The target was LptB, the bacterial lipopolysaccharide export system ATP-binding protein.

Target sequence: MSGTALSIRGLTKRFGGLTAVDHVDLDLVSGKLNAIIGPNGAGKTTLFNLISGIIRADEGAVLFEGKDVAQAKPHQIVAAGISRTLQIKSVFSGLSVEDNLRIAVFAHNKTFSFLRPARGFRSVTERVDELLEIVGLTRLRHRLAGTISYGDLALLELGIALANDPKLLLLDEPICGMSPNETEKTVAKIQDLAGRMNVVLIEHDMEVVFAIADDVTVMANGKVLARGKPKDIAANQEVQDVYLGAPEGDL

Starting nanobody, numbered sequentially along the chain like the target: QVQLVESGGGVVQPGRSLRLSCAASGSIDDILLMGWYRQAPGKQRELVASIFIDGDYTNYADSVKGRFTISRDNSKNTMYLQMNSLKPEDTAVYYCYALVYDDDDDDYLNLEQYWGQGTQVTVSS

This is the structural model for those sequences.
């Protein structure tokens, strides 16, 4: 179970006079649910954009399975086994849940057909059925995506990302803004996925993360401020100072 | 680039049938899915039926299941909507729709939506 899922070395990204990610060093732990938190503007989204190949780093490296992917394009990142929720620009709200998954499976097969010759091909329908079961949406398969709950939409986004058969799954605010019931269902699915593959998520609020993460990294001002278990992060004075107070329970 | 041209709309009595056609042209090899949407006056555009180019998997709105059939003729790059047992509620502008891979981009999953100009279907006594 131990090991490194992803290794980030001196990673830096500038936008004009702003250094959004500033010489970040970080090893994400294999076999655990890793979380990255921090206030708005801390560099979390820029870090995910760098890992997923949406933007190119100015300096440093992102090491995945012995390869530096810091300069890789998105299709090369997906081919290496890294997938991110909402890497596809939209869920098609006017199409069914099943059709959204079918589009993702078909598009993956078209883009990466060269990756599959040594293994048998699942039919598109078989893969869609599998994804529906993995994310718990089989009952809703014929519903229009625009009519399902926010929590079920998050599960659909998970399924779309899983169409790429990832080794590392990047989750962008997967539970932020959910009701308690939606959070419980989504958390259960994320934890189940973390038993099968490496999972990293970002969230804004410390409280949201404590329900689900095994290992927490705090970013501030484009840098890593602290790292540890959720309770150690909650007790960390520097972390509390960056958030301008205590977790929600102190109010 | 994909162009979509609808035909077959018209005025019919309740209980009768119409067949809509949508001819696709341009960069048609990259079409993933085609479908029909409709928009009644004062309402939002809604999906009626869709068909995936490979495998011919179809999906229908509940309001048209059992009455409408989507199909296509690969040799003519033409999609059809057979509309049987028409009701006044089916009165709308019907739009052909295509979901297409972007040829200019070798990045992961870049999809473009294309729409026809629409054809009027009026069901009235």
């Amino acid at each position: 179970m131990s090991g490194t899922a992803l290794s980030i070395r001196g990673l830096t990204k500038r936008f004009g006079g702003l250094t959004a990610v500033d010489h970040v060093d970080l090893d994400l732990v294999s076999g655990k649910l890793n979380a990255i938190i921090g206030p708005n503007g801390a560099g979390k989204t820029t870090l995910f954009n760098l890992i997923s190949g949406i933007i190119r780093a100015d300096e440093g490296a992102v090491l995945f399975e012995g390869k530096d992917v810091a300069q890789a394009k998105p299709h090369q990142i997906v081919a290496a086994g890294i997938s991110r929720t909402l890497q596809i620009k939209s869920v098609f709200s006017g199409l069914s849940v099943e059709d959204n998954l079918r589009i993702a499976v078909f598009a993956h097969n078209k883009t990466f057909s060269f990756l599959r010759p040594a293994r048998g091909f699942r039919s598109v329908t078989e893969r869609v059925d599998e994804l529906l079961e993995i994310v718990g949406l089989t009952r809703l398969r014929h519903r229009l995506a625009g009519t399902i709950s926010y929590g079920d939409l998050a599960l659909l986004e998970l399924g779309i990302a899983l169409a790429n058969d990832p080794k590392l799954l990047l989750l962008d605010e997967p539970i932020c803004g959910m009701s308690p019931n939606e959070t419980e269902k989504t958390v259960a699915k994320i934890q189940d996925l973390a038993g099968r593959m490496n999972v990293v998520l970002i969230e804004h609020d410390m409280e949201v993360v404590f329900a689900i993460a095994d290992d927490v990294t705090v970013m501030a001002n484009g840098k890593v401020l602290a790292r540890g278990k959720p309770k150690d992060i909650a007790a960390n004075q520097e972390v509390q100072d960056v958030y301008l107070g205590a977790p929600e329970g102190d109010l | 680039q994909v162009q979509l041209v609808e035909s077959g709309g018209g005025v019919v009595q309740p209980g009768r049938s119409l067949r809509l056609s949508c001819a696709a042209s341009g960069s048609i090899d990259d079409i993933l899915l085609m479908g029909w949407y409709r928009q009644a006056p004062g309402k939002q555009r809604e999906l009626v039926a869709s068909i995936f180019i490979d495998g011919d998997y179809t999906n229908y709105a509940d309001s048209v299941k059992g009455r409408f059939t989507i199909s296509r003729d690969n040799s003519k790059n033409t999609m059809y909507l057979q509309m049987n047992s028409l009701k006044p509620e089916d009165t709308a502008v019907y739009y052909c729709y295509a979901l297409v891979y972007d040829d200019d981009d070798d990045d992961y999953l870049n999809l473009e939506q294309y729409w026809g100009q629409g054809t009027q279907v009026t069901v009235s006594s």

Nothing was measured at the bench, and all structures and effects on binding are computed predictions.

## Y108P and L111M

The Y108P/L111M mutant was compared with the starting design, and its predicted binding was better. In CDR3, Tyr108 had rested against the target's His75, Val78, Phe112 and Asn164, hydrogen-bonding to the last, whereas proline only grazed Ala107 and Thr111. The binder's Met111 kept leucine's contact with target Phe92 and also reached Ile103. A longer, flexible hydrophobic side chain may have suited that patch, though neither swap was tested alone. This mutant became the template, the design on which further swaps were made.

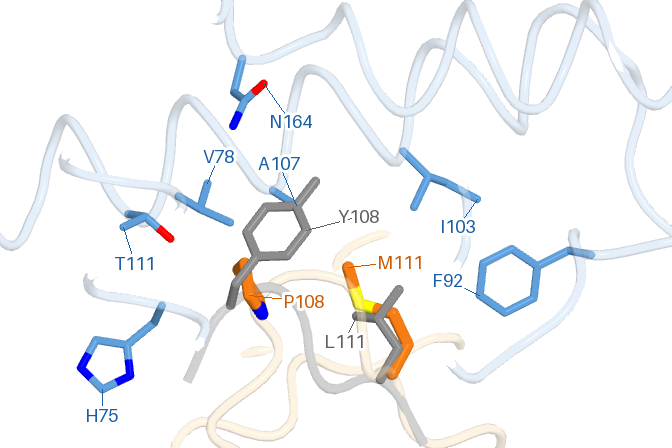
Y108P and L111M are shown with old side chains in gray, new ones in orange and target residues, including His75, Phe92 and Ile103, in blue. Only one of the repeated predictions is pictured each time, with dashes for its possible hydrogen bonds; some don't hold up in repeat predictions, and the text doesn't count them.

## L32I and Y57W

The L32I/Y57W mutant probably bound worse than the template, according to the prediction. Leu32 in CDR1 had leaned on the target's Ile103 and Phe106, while Tyr57 in CDR2 lay against Arg102 and hydrogen-bonded to Thr125. The mutant could not be placed reliably on the target, so its contacts offered no explanation. The template was kept.

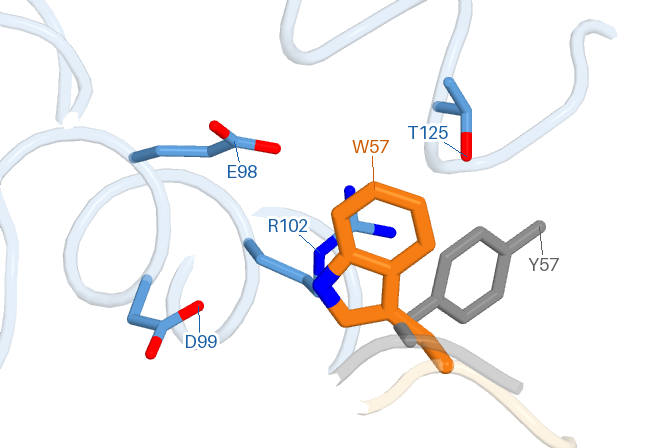
Y57W is shown with target Glu98, Asp99, Arg102 and Thr125.

## L32P and S50G

With L32P and S50G, predicted affinity fell sharply. The binder's Leu32 had covered target Ile103 and Phe106, and Ser50 in CDR2 had hydrogen-bonded to target Asp99. Proline shortens the hydrophobic side chain and constrains the backbone, while glycine removes the hydroxyl. Either could have hurt, but no dependable complex emerged, and both swaps were dropped.

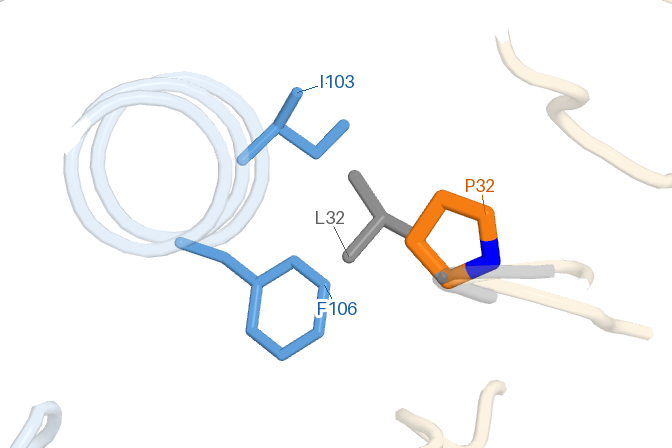
L32P is shown with target Ile103 and Phe106.

## D54P and L109G

Relative to the template, D54P with L109G seemed to favor complex formation in the model. Pro54 in CDR2 met target Phe106 as aspartate had, and its nonpolar ring was plausibly a better neighbor for an aromatic than a carboxylate. In CDR3, Gly109 gave up leucine's contact with target Ala104 and only brushed Ala107.

The binder also shifted. Its Leu33 reached target Leu95 and its Asp105 formed backbone hydrogen bonding with His75, while its Phe52 and Asn59 lost hold of target Asp99 and its Asp106 left Pro74. The gain could not be assigned to one swap, and both entered the template.

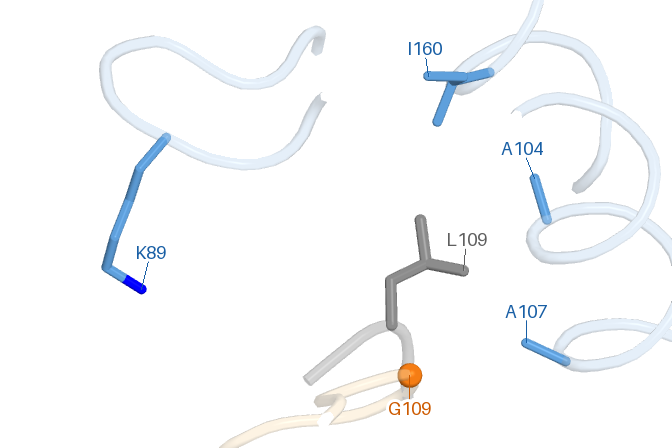
L109G is shown with target Lys89, Ala104, Ala107 and Ile160.

## Y57W and N110G

Scored against the template, the Y57W/N110G mutant was predicted to bind better. The binder's Trp57 stayed on target Arg102 but lacked tyrosine's hydrogen bond to Thr125, and a broad indole ring may make a good partner for arginine. CDR3 position 110 had no lasting target contact before or after, while nearby Asp105 lost part of its hold on target His75. Since Y57W had fared worse alongside L32I on an earlier template, context seemed to matter. Both swaps were carried forward.

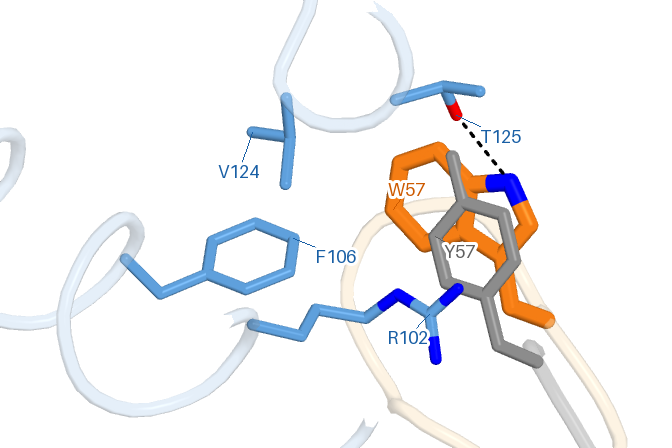
Y57W is shown with target Arg102, Phe106, Val124 and Thr125.

## F52P and P108A

The F52P/P108A mutant was expected to bind far worse. Phe52 in CDR2 had spanned the target's Asp99, Arg102, Ile103 and Phe106, and the binder's Pro108 had by now settled against Pro74 and His75. No credible arrangement was found for the mutant. Losing the central aromatic ring was a plausible cause, though alanine may also have loosened CDR3. The template stood.

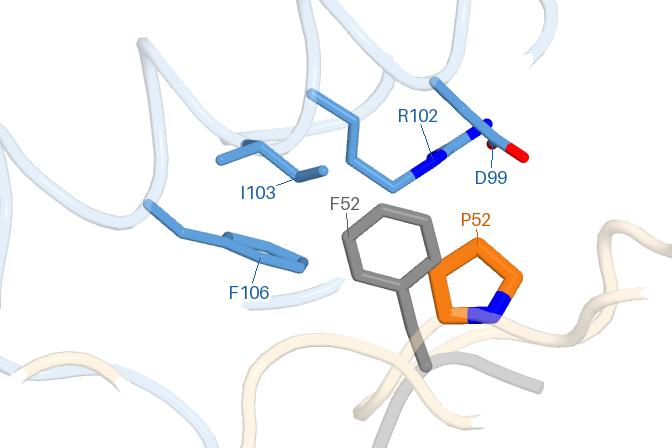
F52P is shown with target Asp99, Arg102, Ile103 and Phe106.

## Y101D

For Y101D, computed affinity declined steeply. Tyr101 in CDR3 had lain against the target's Ala107 and Lys110 and hydrogen-bonded to Thr111. Aspartate replaced all this with a salt bridge to Lys110, while the binder's Asp30 lost its own bridge to that lysine. The swap apparently just moved an ion pair at the cost of the ring's packing and hydrogen bond, and it was discarded.

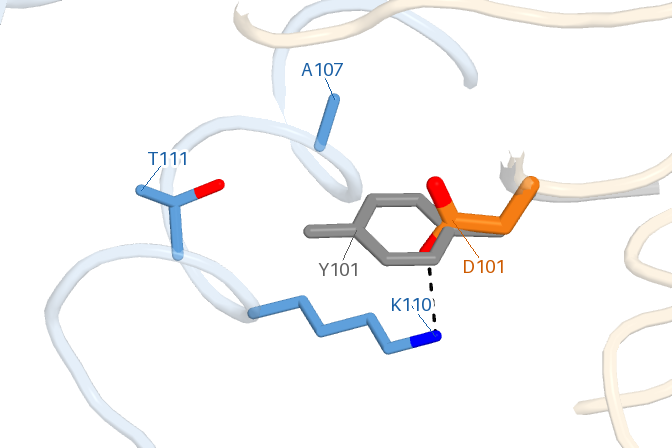
Y101D is shown with target Ala107, Lys110 and Thr111.

## D105V and Q113E

D105V with Q113E appeared to disfavor the modelled complex. In CDR3, Val105 preserved the backbone pairing with target His75 and added packing against it and Lys73, while Glu113 touched target Phe92 as glutamine had. The contacts did not account for the decline, although removing an acid near a lysine or adding one beside an aromatic ring could have been costly. Neither swap was kept.

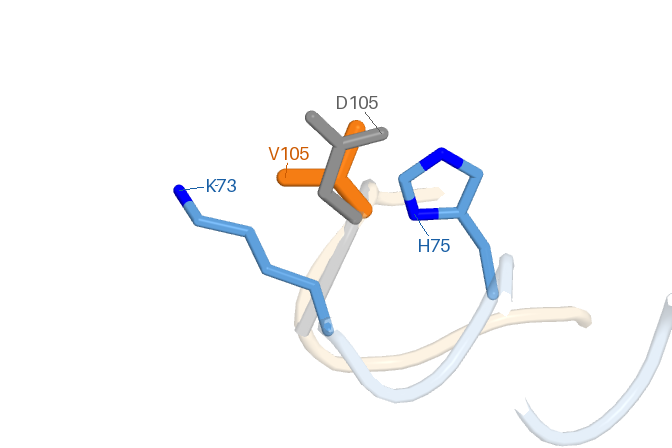
D105V is shown with target Lys73 and His75.

## D103Y and D106L

The predicted binding of the D103Y/D106L mutant was judged worse than the template's. In CDR3, Tyr103 met target Thr111 just as aspartate had. The binder's Asp106 had skimmed target Arg56, Lys73 and Pro74, whereas leucine settled on Lys73, and the binder's Asp105 drew closer to His75. The extra packing may not have repaid the loss of negative charge near basic target residues. The template was unchanged.

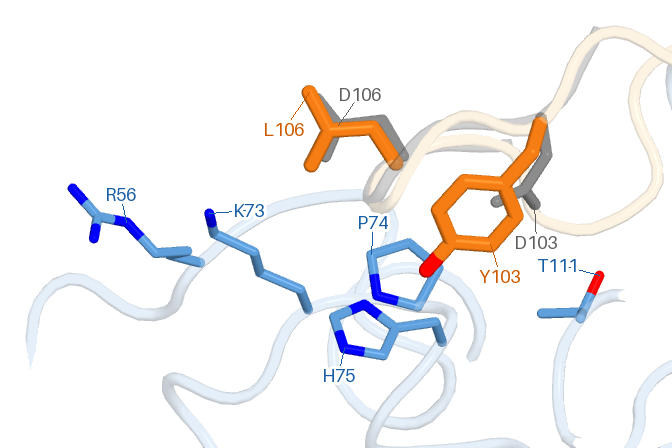
D103Y and D106L are shown with target Arg56, Lys73, Pro74, His75 and Thr111.

## L32F and D103Q

The L32F/D103Q mutant probably bound much worse, by the model's estimate. The swaps enlarged the binder's side chain facing target Ile103 and Phe106 and neutralized the one touching Thr111. With the mutant's position on the target uncertain, the loss could not be traced to either, and both were set aside.

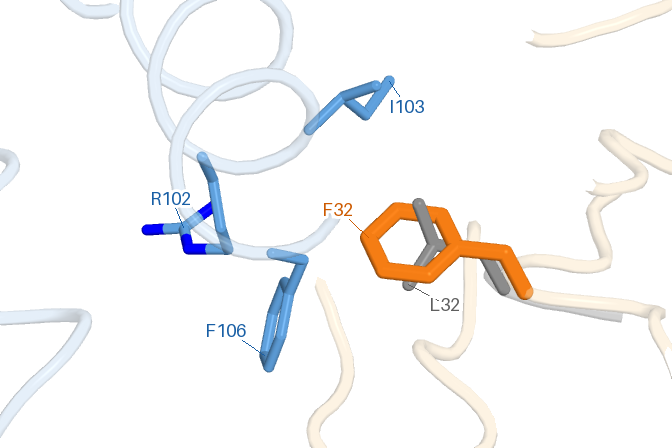
L32F is shown with target Arg102, Ile103 and Phe106.

## L32Y

With L32Y alone, predicted affinity dropped heavily. The binder's leucine had offered a compact, nonpolar surface to target Ile103 and Phe106. Tyrosine's length and polar hydroxyl may have been hard to accommodate there, though no trustworthy structure was available to confirm it. The template retained leucine.

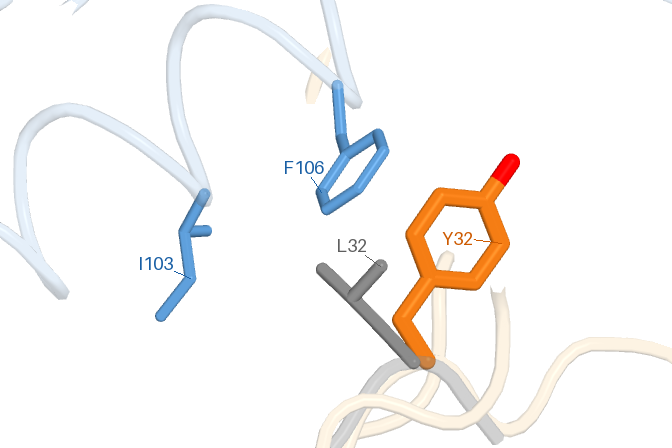
L32Y is shown with target Ile103 and Phe106.

## P54G and Q113I

Compared with the template, P54G with Q113I seemed to strongly disfavor complex formation in the prediction. The binder's Pro54 had rested on target Phe106, and its Gln113 on Phe92. Glycine removes that ring and frees the CDR2 backbone, while isoleucine puts a branched hydrophobe in place of an amide. The mutant found no settled binding mode, leaving the cause open, and was not kept.

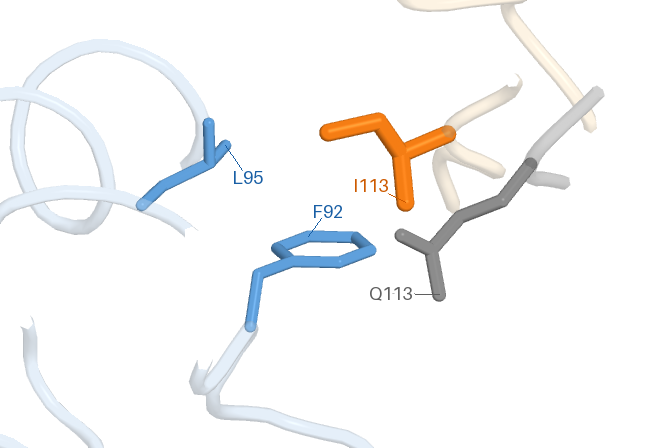
Q113I is shown with target Phe92 and Leu95.

## W57D and M111Y

Set against the template, the W57D/M111Y mutant was predicted to bind far worse. The binder's Trp57 had covered target Arg102, and its Met111 had fitted among Phe92, Ile103 and Ala107. Aspartate could in principle pair with arginine but offers little surface, and tyrosine is bulkier and stiffer than methionine. No reliable complex was available to test either idea, and the template stayed.

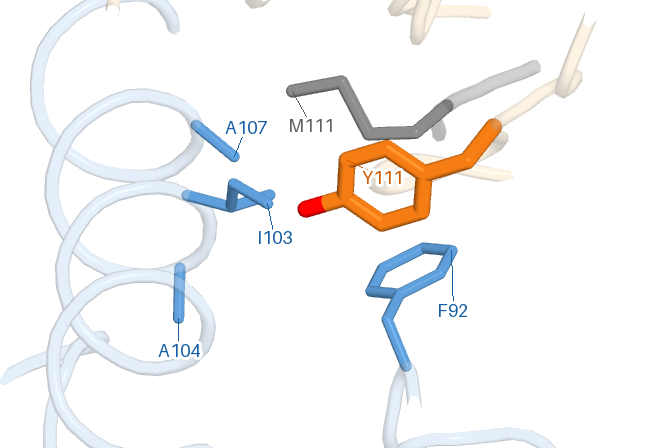
M111Y is shown with target Phe92, Ile103, Ala104 and Ala107.

## F52N and Y97R

The F52N/Y97R mutant was likely, on the computed evidence, to bind much worse. Asparagine put a small polar group where the binder's Phe52 had spread across target Asp99, Arg102, Ile103 and Phe106. Arginine brought a charge to the base of CDR3, where Tyr97 had lightly touched target Phe92 and Leu95. Both may have been poor matches for hydrophobic surfaces, but the mutant could not be docked convincingly. Neither swap was adopted.

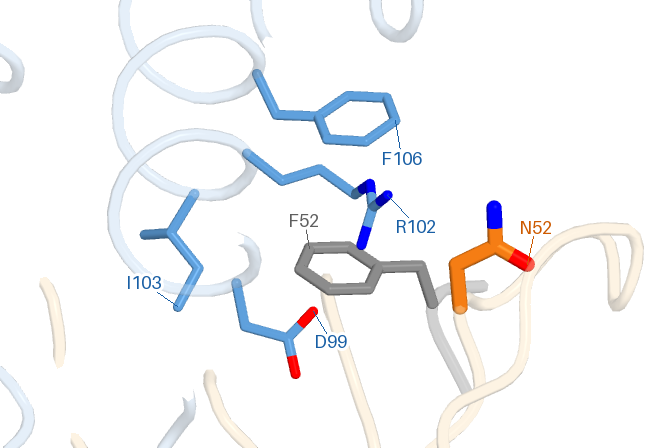
F52N is shown with target Asp99, Arg102, Ile103 and Phe106, with the mutant laid onto the earlier design's pose.

## L32F and D103N

For L32F with D103N, predicted affinity held about steady. The binder's Phe32 kept target Phe106 and traded Ile103 for Ala107 and Lys110, while its Asn103 made only slight contact with Thr111. An aromatic ring could therefore fit at position 32, and the contacts did not reveal why the similar L32F/D103Q mutant had fared so differently. With no gain, the template remained.

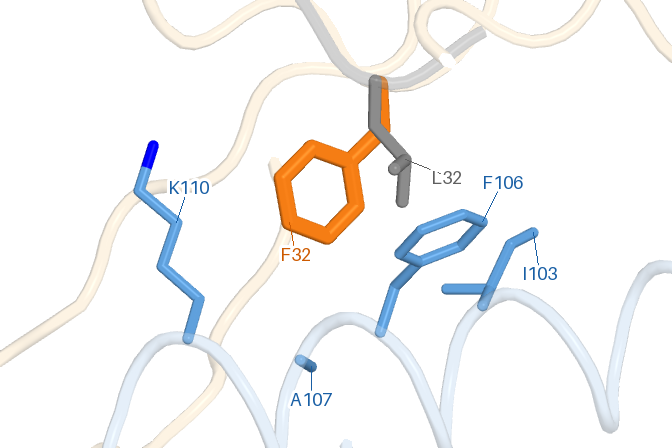
L32F is shown with target Ile103, Phe106, Ala107 and Lys110.

## L32I

Relative to the template, L32I seemed to favor the predicted complex. The binder's Ile32 touched the same target residues as leucine, Ile103 and Phe106, so the contacts alone did not explain the gain. Its branching nearer the backbone may have fitted this template more snugly, a benefit not seen when it was paired with Y57W earlier. The swap joined the template.

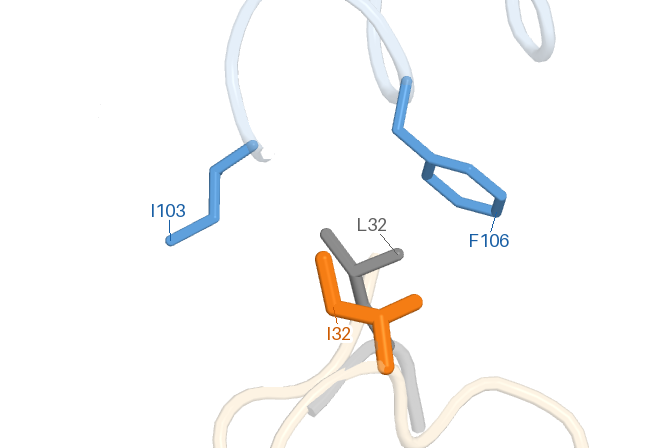
L32I is shown with target Ile103 and Phe106.

## F52H and L99M

The F52H/L99M mutant was scored against the template, and its predicted binding was far worse. The binder's Phe52 had contacted target Arg102, Ile103 and Phe106, while Leu99 in CDR3 bridged Phe92 and Ile103. Histidine is smaller and more polar than phenylalanine, and methionine is more flexible than leucine, so either may have weakened the packing around target Ile103. The mutant had no well-defined placement and was dropped.

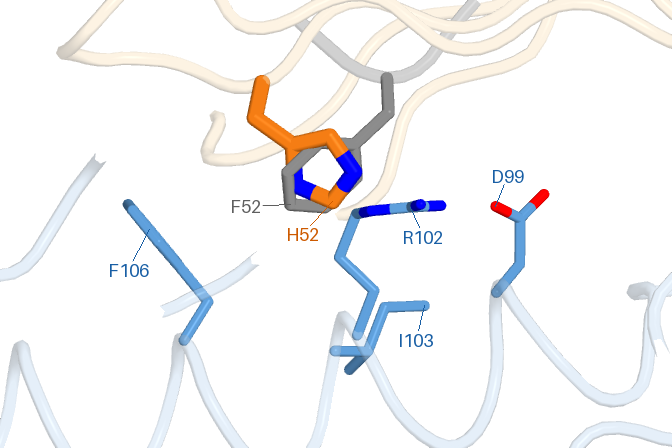
F52H is shown with target Asp99, Arg102, Ile103 and Phe106.

## What the predictions favored

The best design carried L32I, D54P, Y57W, Y108P, L109G, N110G and L111M. It had a confidently modelled interface and was predicted to bind far better than the starting nanobody.

Final sequence: QVQLVESGGGVVQPGRSLRLSCAASGSIDDIILMGWYRQAPGKQRELVASIFIPGDWTNYADSVKGRFTISRDNSKNTMYLQMNSLKPEDTAVYYCYALVYDDDDDDPGGMEQYWGQGTQVTVSS

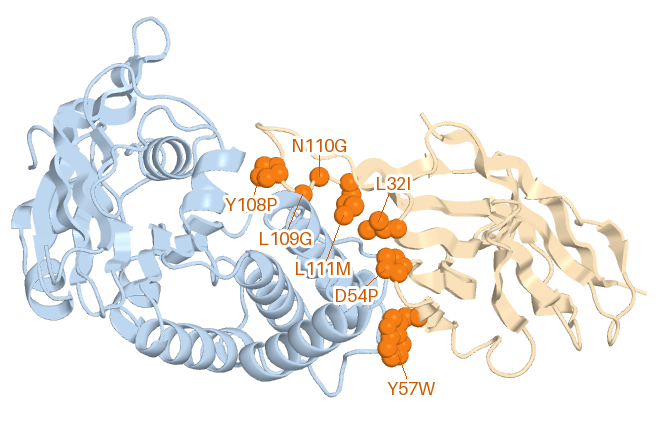
The whole final complex is shown with the target in pale blue, the binder in pale orange and side chains that differ from the start as orange spheres.

The predictions favored hydrophobic cover for the target's helical Ile103 and Phe106 and its loop residue Phe92. The binder supplied this with a compact aliphatic Ile32, an aromatic Phe52, a rigid Pro54, and Leu99 and Met111 from CDR3, while its Trp57 lay against target Arg102 and Phe121. Pro108, against target Pro74 and His75, and Gly109 and Gly110 were also favored in the binder, though each arrived with another swap.

Around this core, the favored design paired Asp30 with target Lys110, and its Tyr101 rested on that lysine and hydrogen-bonded to Thr111. Its Asn59 hydrogen-bonded to target Asp99, its framework Tyr37 to the backbone of Gly94, and its Asp105 backbone to that of His75.

The clearest swaps to avoid in the binder were Y101D and L32Y, each predicted to be very costly alone. Every mutant that replaced Phe52 also fared far worse, although each carried a second swap. Mutants that put hydrophobes in place of the CDR3 aspartates gained contacts yet lost predicted affinity, so the predictions favored leaving that edge acidic and keeping nonpolar side chains over the target's Phe92, Ile103 and Phe106.